# Reshaping a minibinder against a Nitrosocosmicus response regulator

Our starting design was an 85-residue minibinder that laid two helices against a response regulator from Candidatus Nitrosocosmicus sp. SS.

Target: MNILVIDDNEYTSMAIADYCCMNNISCQEVNNGKKGLCEIQKQEYDVIILDIAMPEFTGLDILSQLNKRGIFNQNIIILTATNMELKDLKTYRELGVRGVIHKPISLIQLDRIVNRMNILNPLLDNKISN

Starting binder: SLSKKEILAELMTIYFDLANLAKKAQEKGNKKKEKKAKKLARKVFKIQKKINKKPSLSKKEKREGEKEIEKYQKLYEKEKKELEQ

Here is the predicted structure of the unmutated complex.
């Protein structure tokens, strides 16, 4: 499993990367929207954790560009401090926006993401029960 | 007493609390509290890595892990309260 984190806040990225380290998950960190858009196009990730509120080039700008460029079937989890819900992102469902995490980030939220991915692979039934 | 898995989960919860506190301190422009919270988060993570490398924990090691949980939970609550004053 490999995860891409696109977030300009060092503590958010640090916490997700350190969670991945403890769970033997490969994690790539990107700290701005333009580099994030480039990275999505460069290689495939099992999950993309995408912050909305980034300066200059936002998470919504990334979603808009992916849509415009026809880059679909991603697995994107939105990270937001607002009351935004998945239903507010219906126009991005083809891109693969699959969920929303509300800040502050937590262990439970990340465990849920990893557990959902392992459930989609039938060979992982006991790997999440730690 | 707590298992290895439970000790690691408790420490990771405290780690996230401290990382989020560092972020809150940064947003408030409180560099002293930001640096302190970051330092505490790094200390908790080092403890987690040490415990995680052990295939199992002795009874003594479990008690030591529980003491670390209590210590860093108290440190988090102190720093949180001081930031919110």
């Amino acid at each position: 499993m490999n995860i891409l984190v696109i977030d300009d806040n060092e503590y958010t990225s640090m916490a997700i990367a350190d969670y991945c380290c403890m769970n033997n998950i490969s994690c790539q960190e990107v700290n701005n929207g333009k580099k994030g858009l480039c990275e999505i196009q460069k290689q495939e990730y099992d999950v993309i954790i995408l912050d909305i509120a980034m300066p200059e080039f936002t998470g919504l700008d990334i979603l808009s560009q992916l849509n415009k460029r026809g880059i679909f079937n991603q697995n994107i989890i939105i990270l937001t401090a607002t009351n935004m819900e998945l239903k507010d992102l219906k126009t991005y469902r083809e891109l693969g926006v699959r969920g929303v995490i509300h800040k502050p980030i937590s262990l439970i939220q990340l465990d849920r993401i990893v557990n959902r991915m392992n459930i989609l692979n039938p060979l992982l039934d006991n790997k999440i029960s730690n | 007493s707590l298992s290895k898995k439970e000790i690691l989960a408790e420490l990771m919860t405290i780690y996230f609390d401290l990382a989020n506190l560092a972020k809150k301190a940064q947003e408030k422009g409180n560099k002293k509290k930001e640096k302190k919270a970051k330092k505490l988060a790094r200390k908790v993570f080092k403890i987690q890595k040490k415990i995680n490398k052990k295939p199992s924990l002795s009874k003594k090691e479990k008690r030591e892990g529980e003491k670390e949980i209590e210590k860093y939970q108290k440190l988090y609550e102190k720093e949180k309260k001081e930031l919110e004053q």

Its first helix reached from the target's Y11 to L107 and the loop around P104, while its second ran past Y11, D18 and M22. This design was our first baseline. All structures and binding effects here were computed, not measured, and may be mistaken.

## 1. Position 15

We began with Y to E at position 15, where the binder's tyrosine touched the target's A15 and hydrogen-bonded to D18. This variant was predicted to bind more strongly, and it became the baseline. The glutamate lay against D18, like charge beside like charge, so the contacts did not explain the gain.

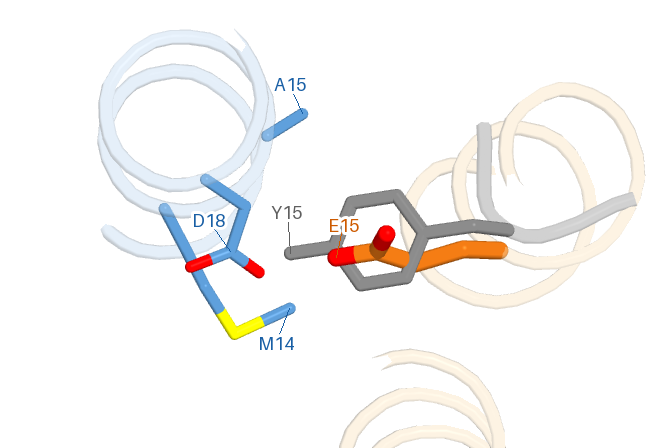
Y to E at position 15 near the target's M14, A15 and D18, with the old side chain gray, the new orange and target residues blue. In every panel, a dashed line is a polar contact in that particular model; the description keeps to bonds found in a majority of the models.

## 2. Positions 15 and 48

Next came E to Y at position 15, beside the target's D18, and Q to M at position 48, against its M22. The pair was predicted to bind worse and was dropped. Tyrosine regained its hydrogen bond, and methionine still touched M22. The result echoed variant 1, though either mutation could have contributed.

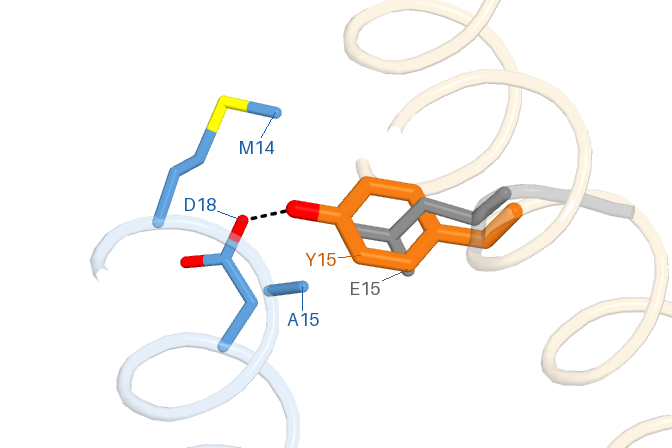
E to Y at position 15, with the target's M14, A15 and D18.

## 3. Positions 9 and 38

A to K at position 9 changed a residue grazing the target's L107; K to H at position 38 replaced a lysine that touched Y11 and formed a salt bridge with E10. Together they were expected to make a tighter binder, and both joined the baseline. The new lysine still only grazed L107. Histidine nestled against Y11 and M14, and the binder's Q26 gained a hydrogen bond to E10. Better packing may have helped, but neither mutation was tested alone.

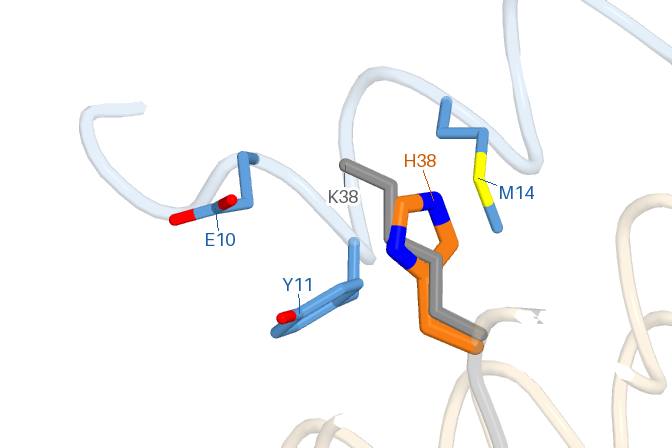
K to H at position 38, with the target's E10, Y11 and M14.

## 4. Positions 20 and 22

We paired N to I at position 20 with A to M at position 22. The asparagine hydrogen-bonded to the target's I105 backbone, and the alanine touched Y11. The modelled binder ended up far weaker, and we discarded it. Isoleucine's side chain could not make that bond, while methionine reached the target's M14, perhaps crowding the site. Either could have been responsible.

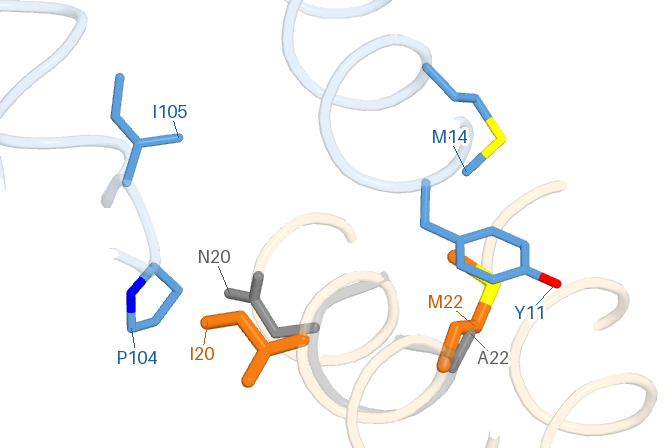
N to I at position 20 and A to M at position 22, with the target's Y11, M14, P104 and I105.

## 5. Position 23

K to N at position 23 replaced a lysine touching the target's N9 and Y11, near the like-charged K103. Predicted affinity was essentially unaltered, so the baseline stood. Asparagine hydrogen-bonded to N9 and T12, but the binder's Q26 lost contact with E10 and Y11, possibly offsetting the benefit.

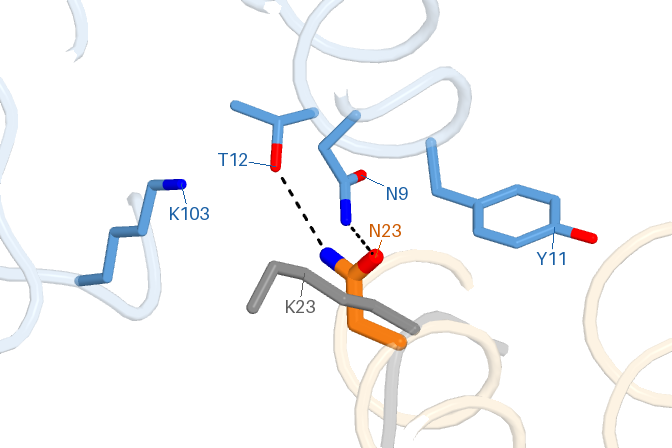
K to N at position 23, with the target's N9, Y11, T12 and K103.

## 6. Positions 45 and 52

F to R at position 45 came with N to F at position 52. Both original residues touched the target's M22, and F45 also covered D18 and C21. According to the prediction, the binder became far worse at holding the target, and we moved on. No reliable pose emerged; placing a charge against a partly greasy patch was one possible cause.

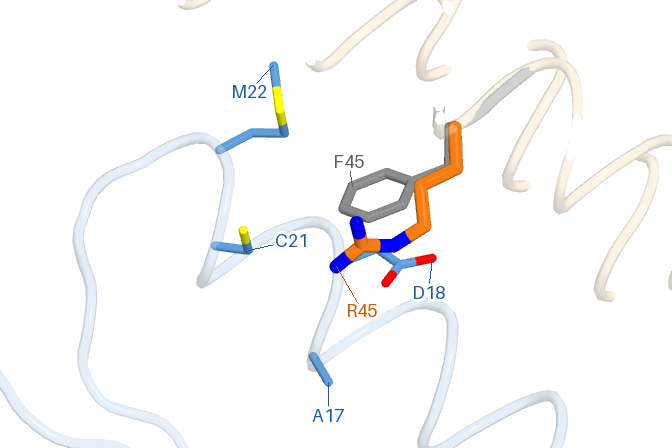
F to R at position 45, overlaid on the baseline's pose, with the target's A17, D18, C21 and M22.

## 7. Position 16

F to L at position 16 shrank a side chain nestled among the target's A15, Y19, I105, S106, L107 and L110. The variant was predicted to bind about as strongly, and we kept phenylalanine. Leucine lost Y19 and I105 but held the rest, suggesting that a smaller hydrophobic group sufficed.

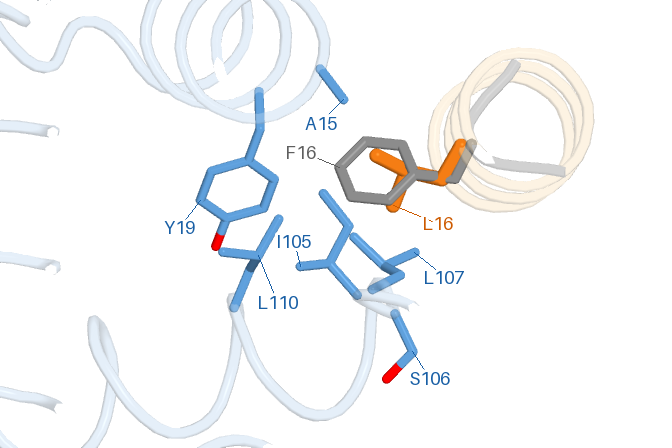
F to L at position 16, with the target's A15, Y19, I105, S106, L107 and L110.

## 8. Position 22

A to G at position 22 removed a methyl group resting on the target's Y11. Predicted binding worsened, so alanine stayed. Glycine hardly reached Y11, and its flexibility may also have loosened the helix.

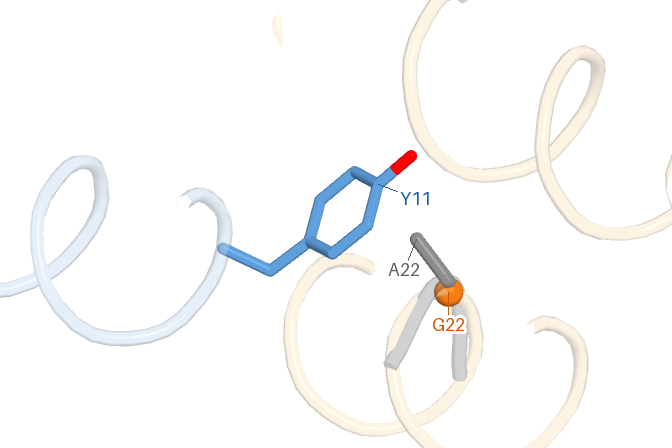
A to G at position 22, with the target's Y11.

## 9. Positions 12 and 45

We combined M to Y at position 12 with F to T at position 45. The methionine touched the target's Y19, M22 and L107; the phenylalanine, D18, C21 and M22. This was expected to make a much looser binder, which we rejected. Its placement was too uncertain to read contacts, though both mutations plausibly disturbed packing around M22.

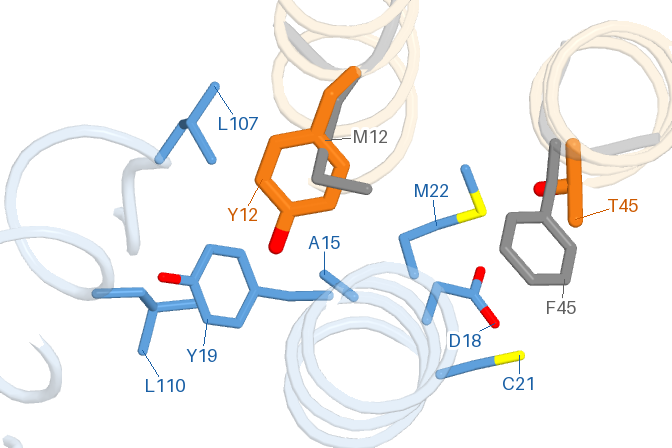
M to Y at position 12 and F to T at position 45, overlaid on the baseline's pose, with target residues including Y19, M22 and L107.

## 10. Position 13

T to W at position 13 enlarged a residue that only brushed the target's L107. The binder came out weaker in the prediction, and threonine remained. Tryptophan reached L107 and I108, so added contact was not enough; its bulk may have shifted the fit.

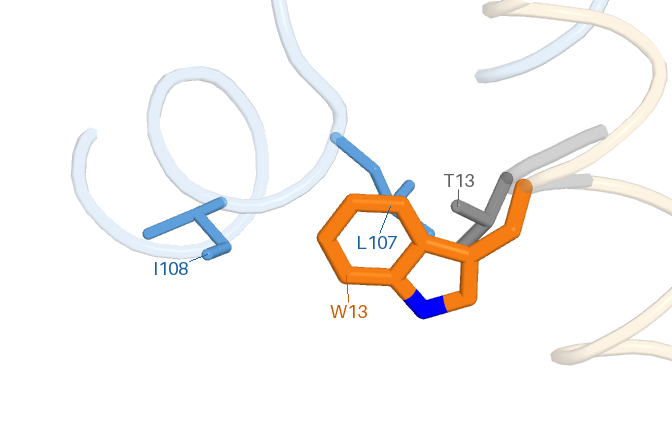
T to W at position 13, with the target's L107 and I108.

## 11. Positions 8 and 16

L to F at position 8, against the target's M22, accompanied F to N at position 16, in the pocket by L107 and L110. Computed affinity was severely compromised, and neither was kept. There was no trustworthy pose. A polar amide in that hydrophobic pocket seemed a likely culprit, but the mutations were not separated.

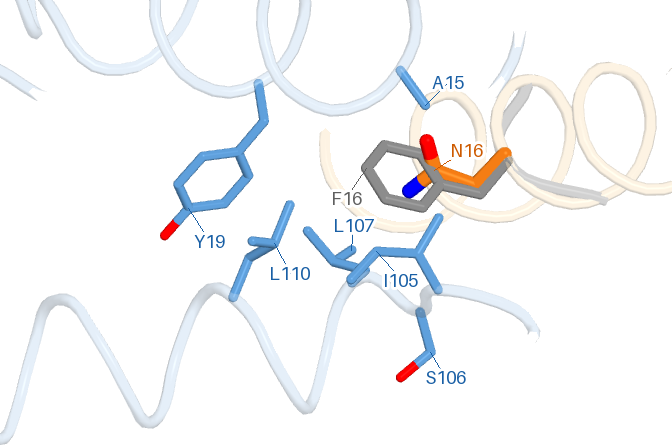
F to N at position 16, overlaid on the baseline's pose, with the target's A15, Y19, I105, S106, L107 and L110.

## 12. Positions 12 and 52

M to F at position 12 and N to D at position 52 both altered residues touching the target's M22. The prediction made this binder much worse at holding on, and we set it aside. Aspartate still touched M22, while phenylalanine kept Y19 and L107 but lost M22. Either the ring's shape or the new charge might have hurt.

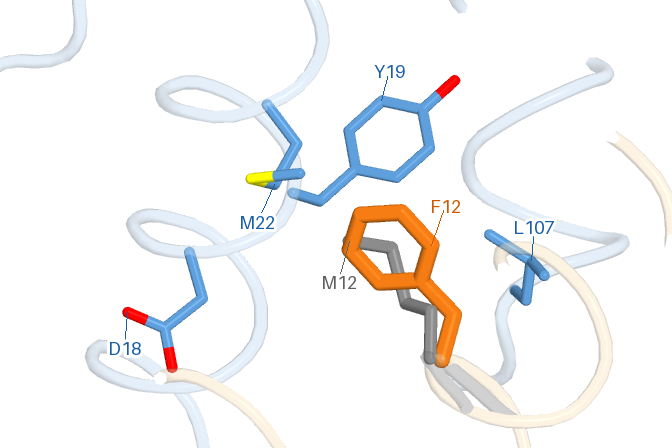
M to F at position 12, with the target's D18, Y19, M22 and L107.

## 13. Position 26

Q to R at position 26 replaced a glutamine that touched the target's Y11 and hydrogen-bonded to N9 and E10. The variant was predicted to bind less strongly, so glutamine stayed. Arginine formed a salt bridge with E10 and a hydrogen bond to Y11, but gave up N9, and the binder's K23 left Y11. Those losses may have outweighed the charge pairing.

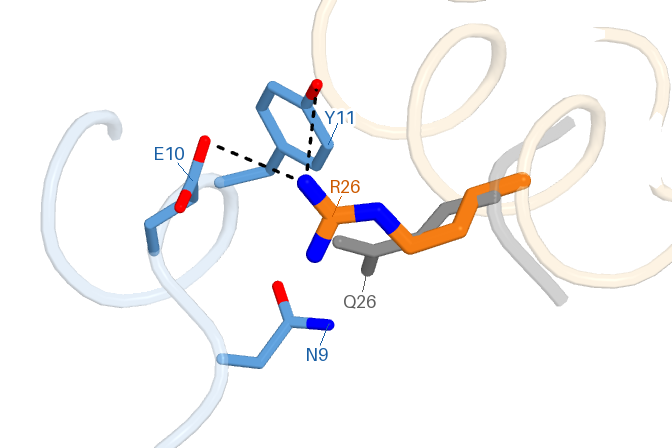
Q to R at position 26, with the target's N9, E10 and Y11.

## 14. Position 12

We then tried M to F at position 12 alone, where methionine met the target's Y19, M22 and L107. Predicted binding was far worse, and methionine was retained. The ring again missed M22; the binder's F16 also lost Y19 and L107, and its N20 lost the bond to I105. A rigid ring apparently disrupted its neighbors, which could by itself account for variant 12.

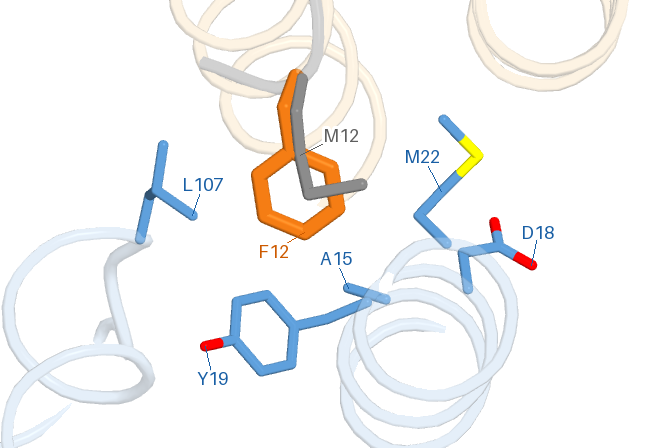
M to F at position 12, with the target's A15, D18, Y19, M22 and L107.

## 15. Position 42

R to F at position 42 replaced an arginine that lay on the target's M14 and formed a salt bridge with D18. It was expected to make the binder far looser and was not adopted. Phenylalanine found no lasting contact, perhaps because an uncharged ring was ill suited to the neighborhood of acidic D18.

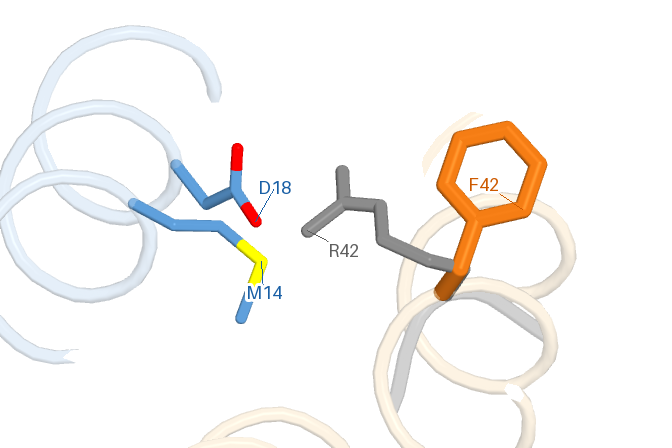
R to F at position 42, with the target's M14 and D18.

## 16. Position 45

F to I at position 45 changed the ring covering the target's D18, C21 and M22. The modelled binder ended up weaker, leaving the baseline in place. Isoleucine still touched D18 and M22, but its branched shape may have covered this surface less well than a flat ring.

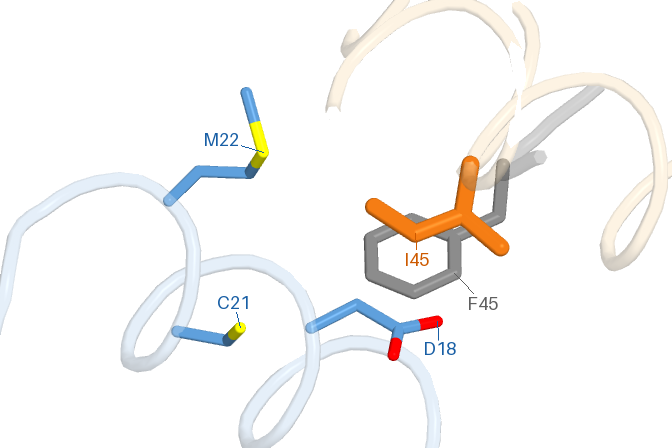
F to I at position 45, with the target's D18, C21 and M22.

## 17. Positions 16 and 42

We paired F to L at position 16, in the target's L107 pocket, with R to K at position 42, beside its M14 and D18. Predicted affinity was about unchanged, and neither mutation was carried forward. Leucine sat as before, while lysine made no persistent contact. So a fixed salt bridge seemed dispensable, and nearby positive charge may have been enough.

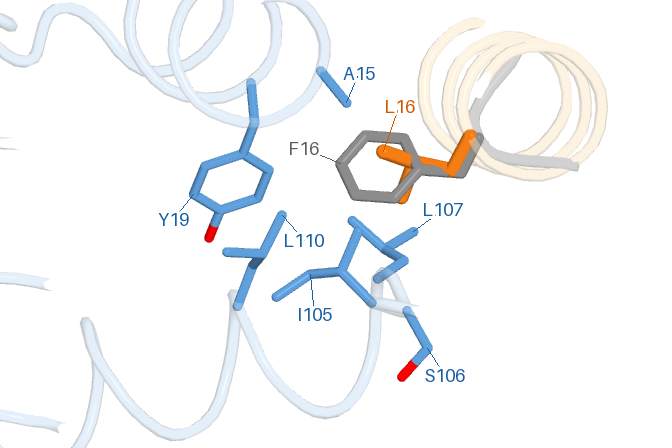
F to L at position 16, with the target's A15, Y19, I105, S106, L107 and L110.

## 18. Position 52

N to I at position 52 changed a residue resting on the target's M22. By prediction, the binder held the target about equally well, so asparagine stayed. Isoleucine also touched M22, suggesting little reward for extra hydrophobicity here.

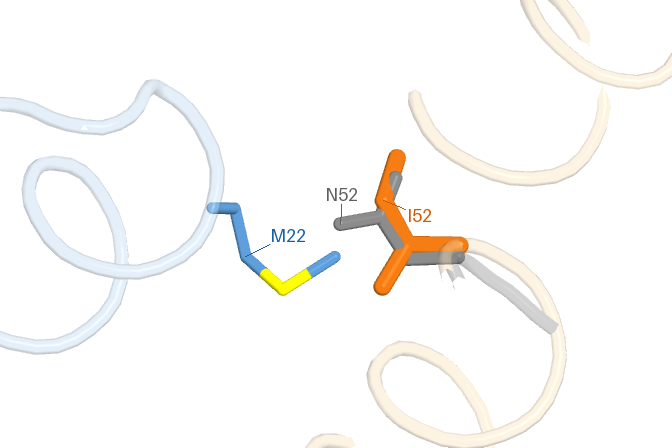
N to I at position 52, with the target's M22.

## 19. Position 45

F to Y at position 45 added a hydroxyl to the ring over the target's D18, C21 and M22. The variant was predicted to bind about as strongly, and the baseline held. Tyrosine kept D18 and M22 but, like isoleucine, lost C21, so the ring itself seemed to matter more than that contact.

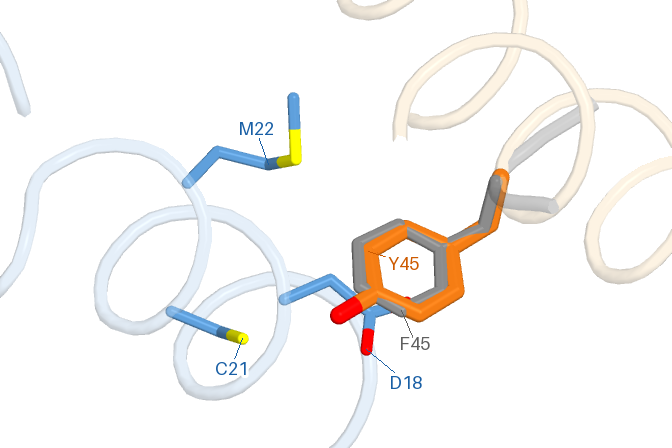
F to Y at position 45, with the target's D18, C21 and M22.

## What this target wants

The best design was variant 3, carrying A to K at position 9, Y to E at position 15 and K to H at position 38. It was predicted to bind far better than the start, with a confidently modelled interface.

Final binder: SLSKKEILKELMTIEFDLANLAKKAQEKGNKKKEKKAHKLARKVFKIQKKINKKPSLSKKEKREGEKEIEKYQKLYEKEKKELEQ

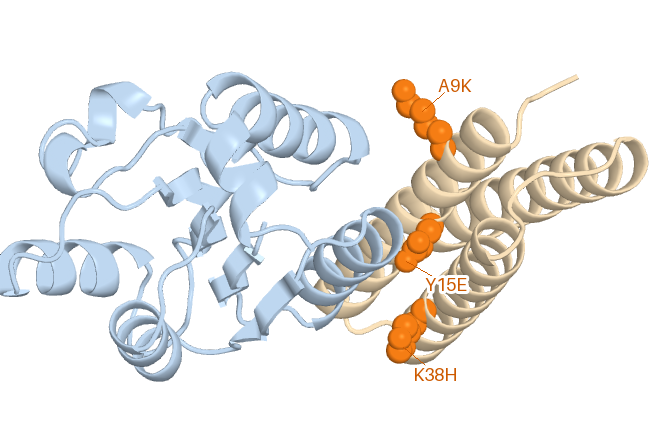
The final complex, with the target pale blue, the binder pale orange and side chains differing from the start as orange spheres.

The predictions favored a hydrophobic center on the binder: flexible methionine at 12, phenylalanine or leucine at 16 in the target's L107 pocket, and an aromatic ring at 45 over its D18 and M22. Near D18, they preferred glutamate to tyrosine at 15, for unexplained reasons, and a positive side chain at 42. Around the target's Y11, they favored alanine at 22, glutamine at 26 and histidine at 38, the last tested only with lysine at 9. Asparagine at 20, bonded to the target's backbone, seemed worth keeping, while 23 and 52 tolerated the single mutations tried.

They argued against phenylalanine at 12 or 42, tryptophan at 13, glycine at 22, arginine at 26 and isoleucine at 45, and, less certainly, against replacing the rings at 16 or 45 with small polar or charged side chains.